The target is a thioredoxin family protein from Pseudomonas.

Target sequence: MSLRPVTRLDQLQALLDDCTRQRPAMVMVGSASCPPCCTMHPGVARLGSQHPQVDFHYFNVDLFEDHPQEPALTLLFQSLSLHYLPSHILLPVAGPNLVVCATSITRLIDALTEHHILRRAPFHARRPDHRLLQRHRPRPRRQLQVRRLRRVGDRAQGR

Starting minibinder: EVYDFEKMSFEERKKVFIKLVKEAKEKGLGKSNLLLPKRFTKDGLSEEQKKELFEIMEEIMKE

Here is the predicted structure of the unmutated complex.
């Protein structure tokens, strides 16, 4: 199942409180009245289908409009610093949960990889970008560049 | 930060609202990306107060 719905507050809280998960997970938080959420949803669903080792969930805040638990949900979101939609609650196997407001699938994939929810593509380094060869400047941004430049004296990219 | 909006005056709510709208704009987000709970912007506010918040949001996003 590509995106598993989370429809109750106790379900969401149980996911957040799970200290024993053996599989990384993610909860996309969105709304049907949020056009950026609707735009991003198919791509997130595709990620869920492409990575069956990860549990992808969708939490629709519209279910809590005029709901007795809306105040409790609001307090929970404030405690997570979750103020924008779409937001993604990252649930790694090891380490703290965290929230990312990623507005593109590319940024979401980068965050999921950085926080060990997705594995790095096994052939990342063997796919030199044709665009980079053409512009002659083989400094792909994802060479991590940032990461490469920072620790870099490392060959992170050329790997 | 956690805000108990039911215990906040309109002016206190307005300050938080302005802060969140400005942060959204700095992140390149629009008004449709704001998660504003009904109690924060609608419940407990007069129609004039709701209109004021909407106009402030529109003005900030326009700049």
């Amino acid at each position: 199942m590509s995106l598993r719905p989370v429809t109750r507050l106790d379900q969401l809280q149980a996911l957040l409180d799970d200290c024993t998960r053996q599989r990384p997970a993610m909860v996309m938080v969105g709304s049907a009245s949020c056009p950026p959420c609707c735009t991003m949803h198919p791509g997130v669903a595709r990620l869920g289908s492409q990575h069956p080792q990860v549990d992808f969930h969708y939490f629709n805040v519209d279910l809590f409009e005029d709901h007795p638990q809306e105040p409790a949900l609001t307090l929970l979101f404030q405690s997570l610093s979750l103020h924008y939609l779409p937001s993604h609650i990252l649930l790694p196997v090891a380490g703290p949960n965290l929230v990312v407001c990623a507005t593109s699938i590319t940024r979401l994939i980068d965050a999921l990889t950085e926080h060990h929810i997705l594995r790095r593509a096994p052939f990342h380094a063997r796919r030199p970008d044709h665009r980079l060869l053409q512009r002659h400047r083989p400094r792909p941004r994802r060479q991590l560049q940032v990461r490469r430049l920072r620790r870099v004296g490392d060959r992170a990219q050329g790997r | 930060e956690v805000y108990d909006f039911e215990k906040m005056s309109f002016e206190e709510r307005k300050k938080v609202f302005i802060k969140l709208v400005k942060e959204a704009k700095e992140k390149g987000l629009g008004k449709s990306n704001l998660l504003l709970p009904k109690r924060f912007t609608k419940d407990g506010l007069s129609e004039e107060q709701k209109k004021e918040l909407f106009e402030i949001m529109e003005e900030i996003m326009k700049e």

All structures and binding effects described here are computed estimates that only experiments could confirm.

## Step 1: Leu29

The first substitution is leucine 29 to alanine, in a binder loop that packs against target Tyr84 and Cys101. Predicted binding is greatly diminished by it. No reliable bound structure emerges, probably because a methyl group cannot cover the surface that leucine does.

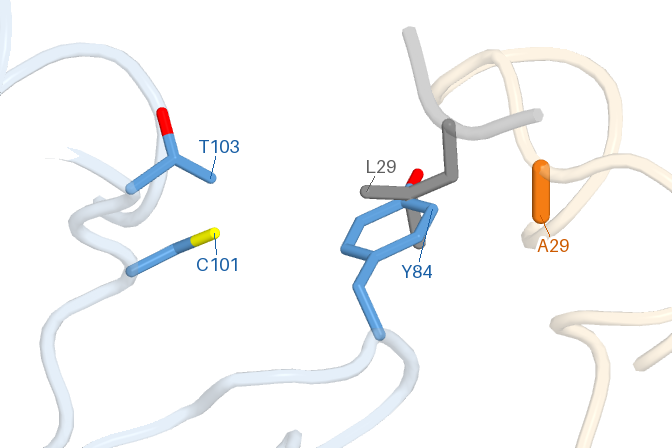
Leucine 29 to alanine near target Tyr84, Cys101 and Thr103, with the old side chain gray, the new one orange and target residues blue. In every panel, a dashed line is a polar contact in that particular model; only those that persist from model to model count as bonds in the text.

## Step 2: Leu35

Leucine 35 to phenylalanine alters a residue in the binder's second helix that touches target Phe77, His83, Tyr84 and Leu85. The variant is predicted to bind about as well as the baseline and is not kept. The ring trades packing on His83 for Val61 and preserves the backbone hydrogen bond to His83, while binder Leu20 gains one to Tyr84. This mostly hydrophobic patch seems to accept a larger group without rewarding it.

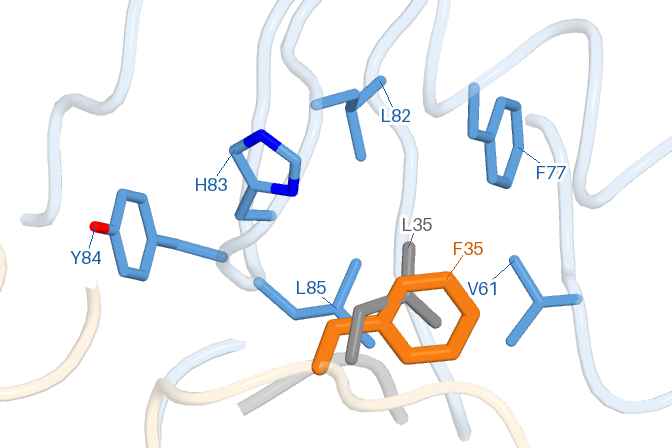
Leucine 35 to phenylalanine among target Val61, Phe77, His83, Tyr84 and Leu85.

## Step 3: Tyr3

Binder Tyr3, in the N-terminal loop, rests on target Gln78 and hydrogen-bonds to it through its backbone. Changing tyrosine 3 to isoleucine destabilizes the modelled complex. The binder's placement becomes uncertain, suggesting that a flat ring suits the glutamine better than a branched aliphatic group.

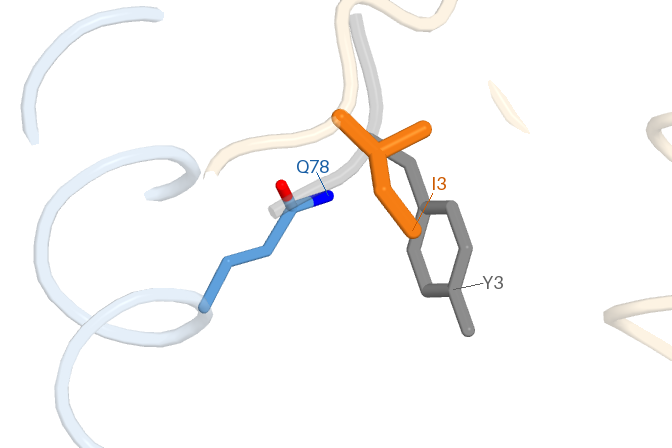
Tyrosine 3 to isoleucine beside target Gln78.

## Step 4: Leu29

Leucine 29 to serine puts a small polar residue at the contact with target Tyr84 and Cys101. Predicted binding after this substitution is much weaker. As with alanine, no convincing complex forms, so the loss of hydrophobic bulk is the likely common cause.

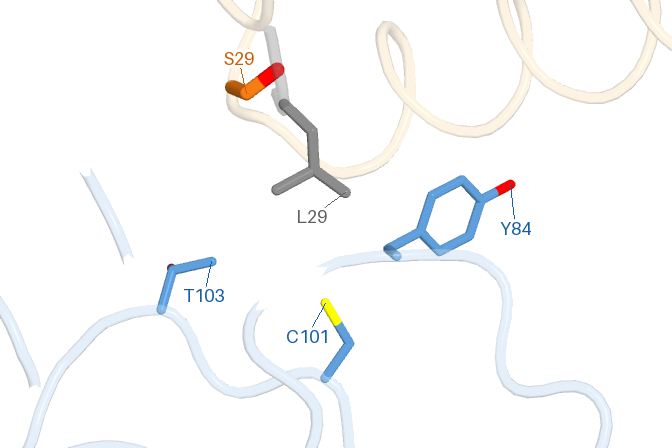
Leucine 29 to serine, laid onto the baseline pose near target Tyr84, Cys101 and Thr103.

## Step 5: Ala24 and Asn33

This step combines alanine 24 to lysine with asparagine 33 to serine. Ala24, in the binder's first helix, lies against target Tyr84, and Asn33, in a loop, hydrogen-bonds to the backbone of target Leu85. The variant underperforms the baseline in predicted binding and has no dependable pose. Lysine may crowd the tyrosine, or serine may fall short of Leu85, but the effects cannot be separated.

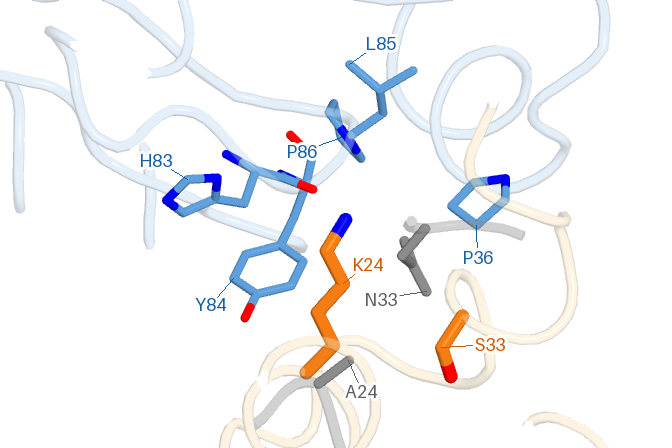
Alanine 24 to lysine and asparagine 33 to serine, laid onto the baseline pose near target Tyr84 and Leu85.

## Step 6: Ala24

Here alanine 24 to glutamate is examined alone, at the same contact with target Tyr84. Computed binding is sharply diminished by it. The binder no longer docks convincingly, plausibly because a longer, charged side chain fits poorly so close to the ring.

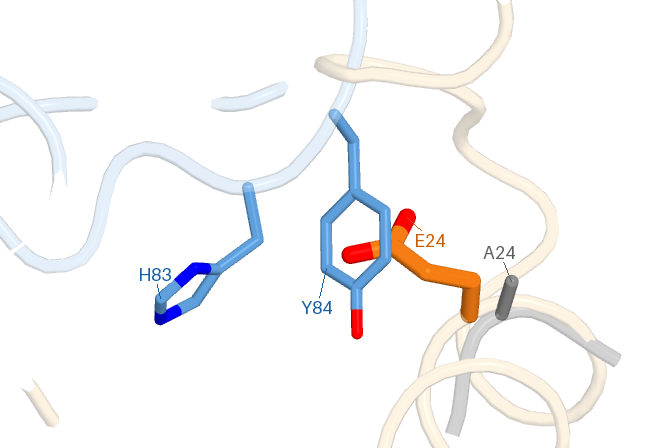
Alanine 24 to glutamate, laid onto the baseline pose beside target His83 and Tyr84.

## Step 7: Asn33

Asparagine 33 to tyrosine replaces the binder amide that bonds to the backbone of target Leu85. The variant is predicted to be a worse binder than the baseline. Its pose is unresolved, and a bulky ring is probably unable to reproduce the amide's hydrogen bond.

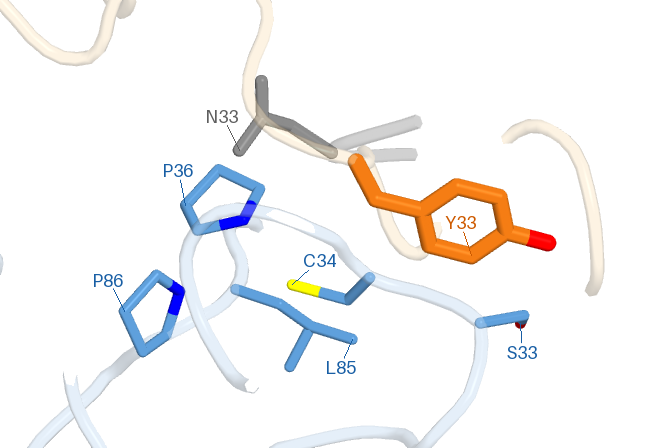
Asparagine 33 to tyrosine near target Pro36, Leu85 and Pro86.

## Step 8: Tyr3

Tyrosine 3 to arginine exchanges the ring on target Gln78 for a flexible, charged side chain. The computed outcome is a less stable complex. Again no clear pose emerges, which with the isoleucine result suggests that the aromatic ring matters.

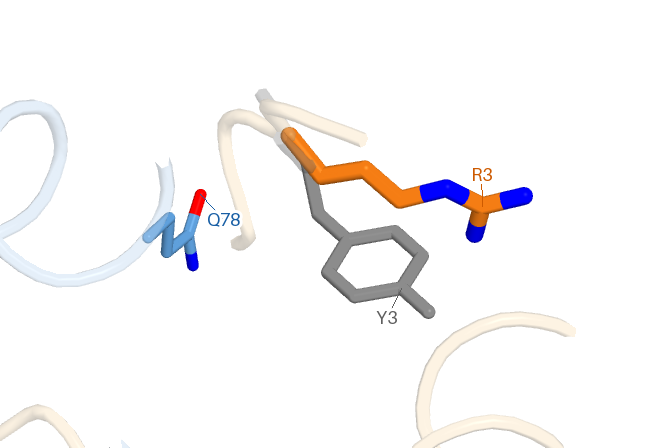
Tyrosine 3 to arginine beside target Gln78.

## Step 9: Asp43

Aspartate 43 to lysine reverses the charge of a binder loop residue with no lasting target contact. Predicted binding is much stronger, and this variant becomes the baseline.

Lys43 makes no lasting contact either. However, binder Leu36 now packs on target Gln78 and forms a backbone hydrogen bond with His83, and the backbone of binder Leu20 bonds to Tyr84. The effect appears indirect: a more positive loop may sit better near target Glu65 and Glu70, helping the second helix settle.

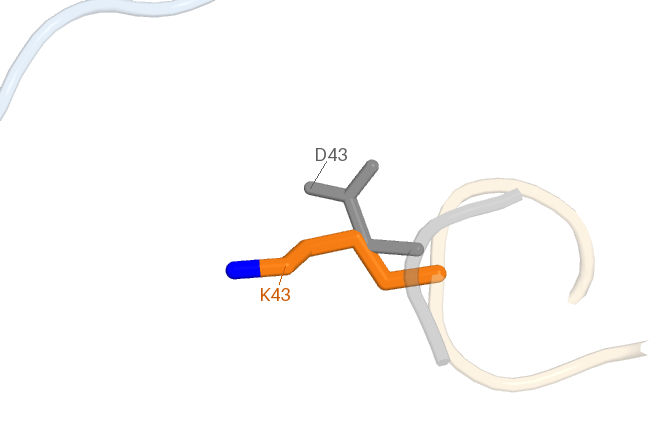
Aspartate 43 to lysine, with no target residue close enough to be drawn.

## Step 10: Leu36 and Lys42

Leucine 36 to valine is paired with lysine 42 to glutamate. In the binder's second helix, Leu36 touches target Gln78 and His83, while the loop residue Lys42 forms salt bridges with target Glu65 and Glu70. This design falls far below the baseline in predicted binding.

Neither new residue holds a contact, and binder Leu29 and Arg39 lose their packing on Cys101 and Glu70, respectively. Shorter reach and charge repulsion could both contribute.

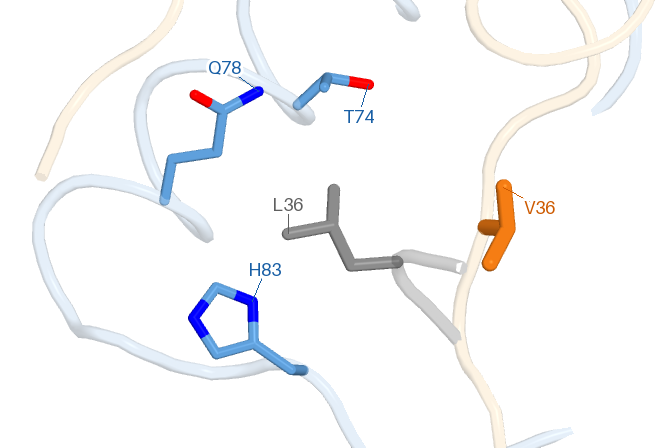
Leucine 36 to valine near target Thr74, Gln78 and His83.

## Step 11: Leu36

Here leucine 36 to alanine is examined alone, at the contact with target Gln78 and His83. Predicted binding is greatly diminished by it. Alanine only grazes His83, binder Lys42 loses its salt bridges, and binder Arg39 shifts toward target Val61 and Asp62. Leucine therefore seems to hold this part of the binder in place.

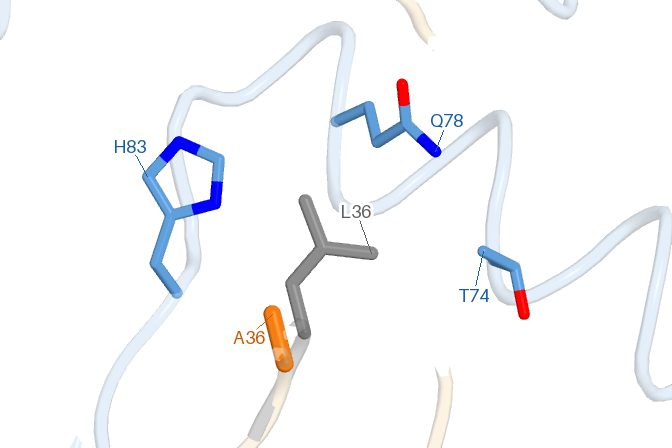
Leucine 36 to alanine near target Thr74, Gln78 and His83.

## Step 12: Leu20 and Leu36

Leucine 20 to glutamate accompanies leucine 36 to phenylalanine. Both binder leucines pack on target His83; Leu20, in the first helix, also bonds to Tyr84 through its backbone, and Leu36 reaches Gln78. The variant is expected to be a far worse binder than the baseline. With no trustworthy pose, neither the added charge nor the larger ring can be singled out.

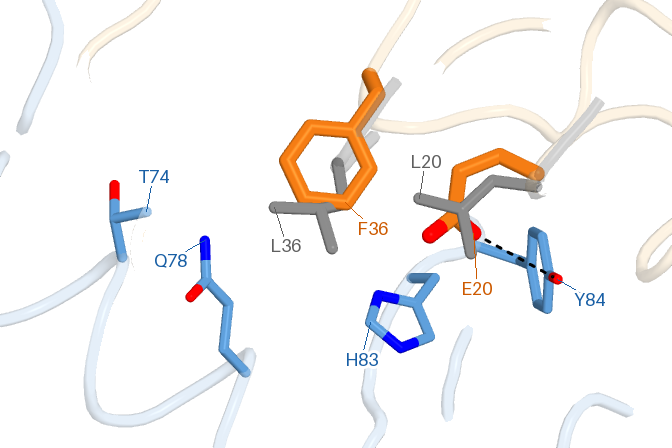
Leucine 20 to glutamate and leucine 36 to phenylalanine near target Gln78, His83 and Tyr84.

## Step 13: Asn33 and Arg39

This step makes asparagine 33 to glutamine and arginine 39 to lysine. Binder Asn33 bonds to target Leu85, and Arg39, in the second helix, has a salt bridge to target Glu70 and a hydrogen bond to Thr74. Together the substitutions stabilize the modelled complex, and both are carried forward.

Gln33 retains the hydrogen bonds and adds packing on target Pro36 and Leu85. Lys39 keeps the salt bridge and touches Thr74 without bonding to it, and binder Pro37 gains contact with Tyr84. A longer amide may fit better, although neither substitution is tested alone.

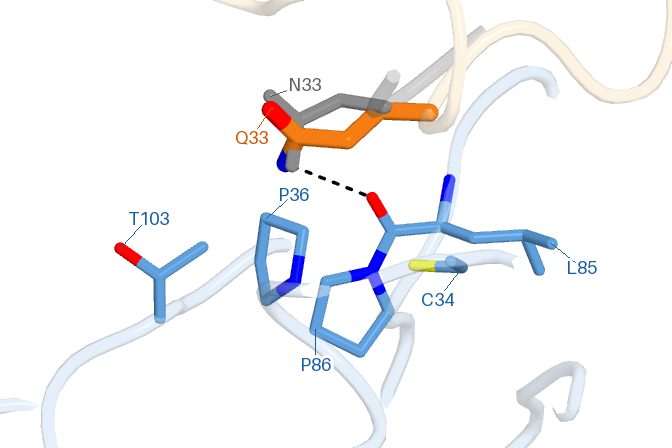
Asparagine 33 to glutamine near target Pro36, Leu85 and Pro86.

## Step 14: Glu23 and Ala24

Glutamate 23 to lysine and alanine 24 to leucine alter neighbors in the binder's first helix. Both original residues pack on target Tyr84, and Glu23 also hydrogen-bonds to it. Computed binding afterward is much weaker.

Leu24 still touches the ring, but Lys23 hardly does and makes no hydrogen bond. Binder Leu35 loses Tyr84, and Leu36 loses its Gln78 packing and its backbone bond to His83. New contacts from binder Leu35 to His83 and Lys38 to Glu65 apparently cannot compensate. Either substitution could be responsible.

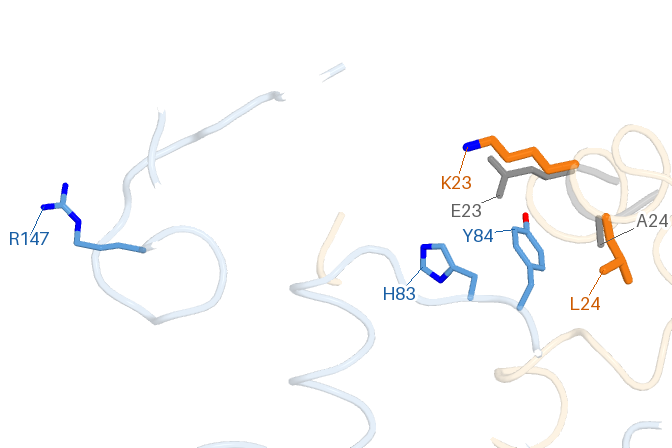
Glutamate 23 to lysine and alanine 24 to leucine near target His83, Tyr84 and Arg147.

## Step 15: Phe5

Phenylalanine 5 to alanine removes a ring in the binder's N-terminal loop that packs on target Thr74. The variant roughly matches the baseline in predicted binding and is not adopted. Alanine has no steady contact, so the ring seems to offer little net benefit.

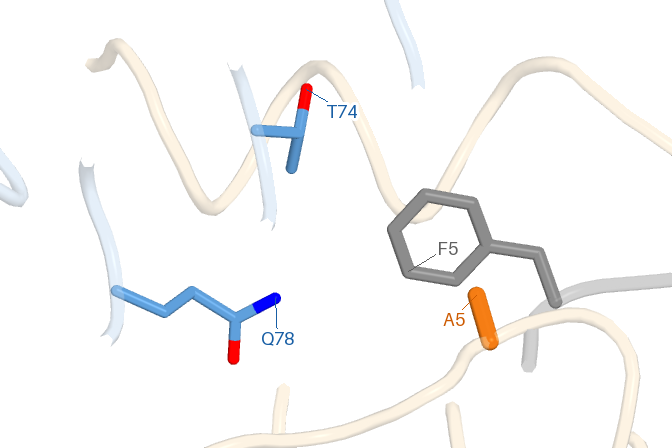
Phenylalanine 5 to alanine near target Thr74 and Gln78.

## Step 16: Glu23 and Leu29

Here glutamate 23 to methionine and leucine 29 to alanine are examined together, both at binder contacts with target Tyr84. Predicted binding is severely diminished by them, and no credible pose remains. Alanine 29 alone was very damaging in the starting design, so this says little about methionine.

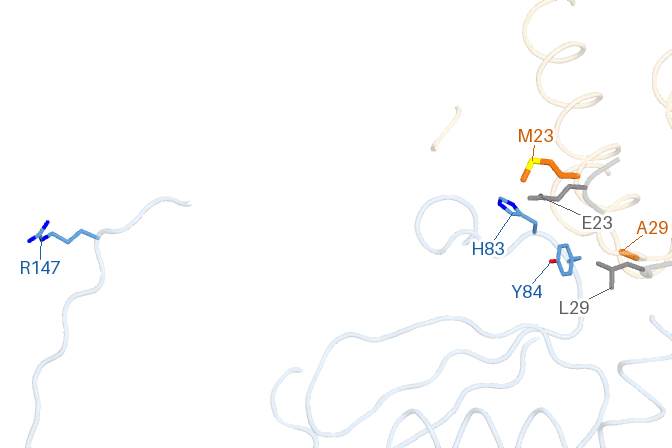
Glutamate 23 to methionine and leucine 29 to alanine near target His83, Tyr84 and Arg147.

## Step 17: Phe5

Phenylalanine 5 to isoleucine puts a branched aliphatic group in place of the ring on target Thr74. The variant is predicted to be a better binder than the baseline and replaces it. Ile5 only brushes Thr74 and Gln78, and binder Leu20 stops packing on His83, so the contacts do not explain the gain.

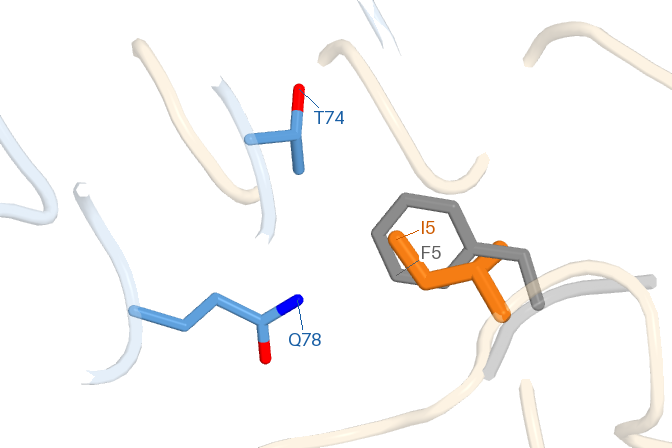
Phenylalanine 5 to isoleucine near target Thr74 and Gln78.

## Step 18: Leu35

Leucine 35 to isoleucine changes the shape of the binder residue set against target Val61, Phe77, Tyr84 and Leu85. The substitution strongly destabilizes the modelled complex. Isoleucine keeps those contacts and the backbone bond to His83, and adds packing on His83, so no lost contact accounts for this. Since phenylalanine was tolerated earlier, branching at the beta carbon may strain the local backbone.

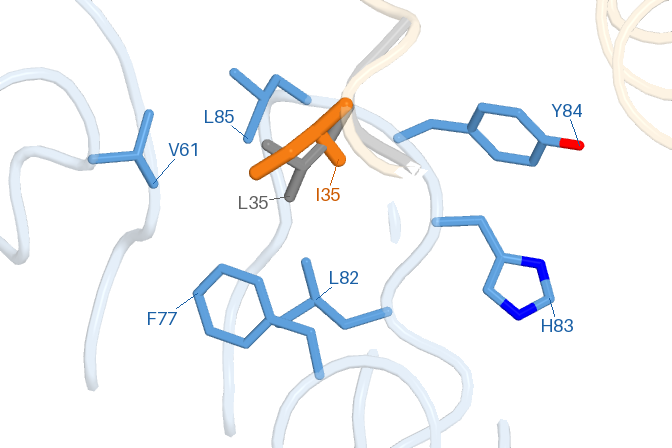
Leucine 35 to isoleucine among target Val61, Phe77, His83, Tyr84 and Leu85.

## The resulting design

The best design comes from step 17 and carries aspartate 43 to lysine, asparagine 33 to glutamine, arginine 39 to lysine and phenylalanine 5 to isoleucine. It is predicted to bind far better than the starting minibinder, with a confidently modelled interface.

Final sequence: EVYDIEKMSFEERKKVFIKLVKEAKEKGLGKSQLLLPKKFTKKGLSEEQKKELFEIMEEIMKE

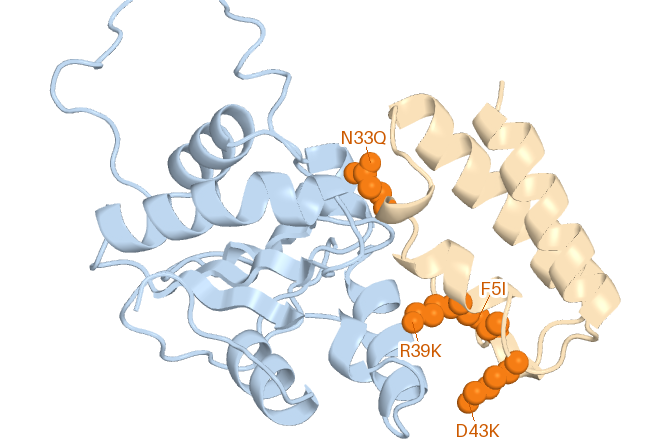
The final complex, with the target pale blue, the binder pale orange and the side chains that differ from the start as orange spheres.

## What this target wants

The predictions favor a binder built around the target loop from His83 to Leu85. Binder positions 33, 35 and 36 hydrogen-bond to its backbone, and Glu23, Ala24, Lys27, Leu29, Leu34, Leu35 and Pro37 surround Tyr84. They favor a small residue at 24, leucine at 29 and 36, leucine or phenylalanine at 35, and tyrosine at 3 against target Gln78. Glutamate at 23 and an amide at 33 supply side-chain hydrogen bonds, though the case for Glu23, and for glutamine over asparagine, rests on paired substitutions.

Toward target Glu65 and Glu70, the models favor positive charge, with binder Lys39 and Lys42 forming salt bridges and Lys43 helping without direct contact. Isoleucine is preferred at 5 for unclear reasons. The predictions argue against shrinking 29 or 36, enlarging 24, replacing the ring at 3, placing a ring at 33, beta-branching at 35, and acidic residues at 43 and probably 42.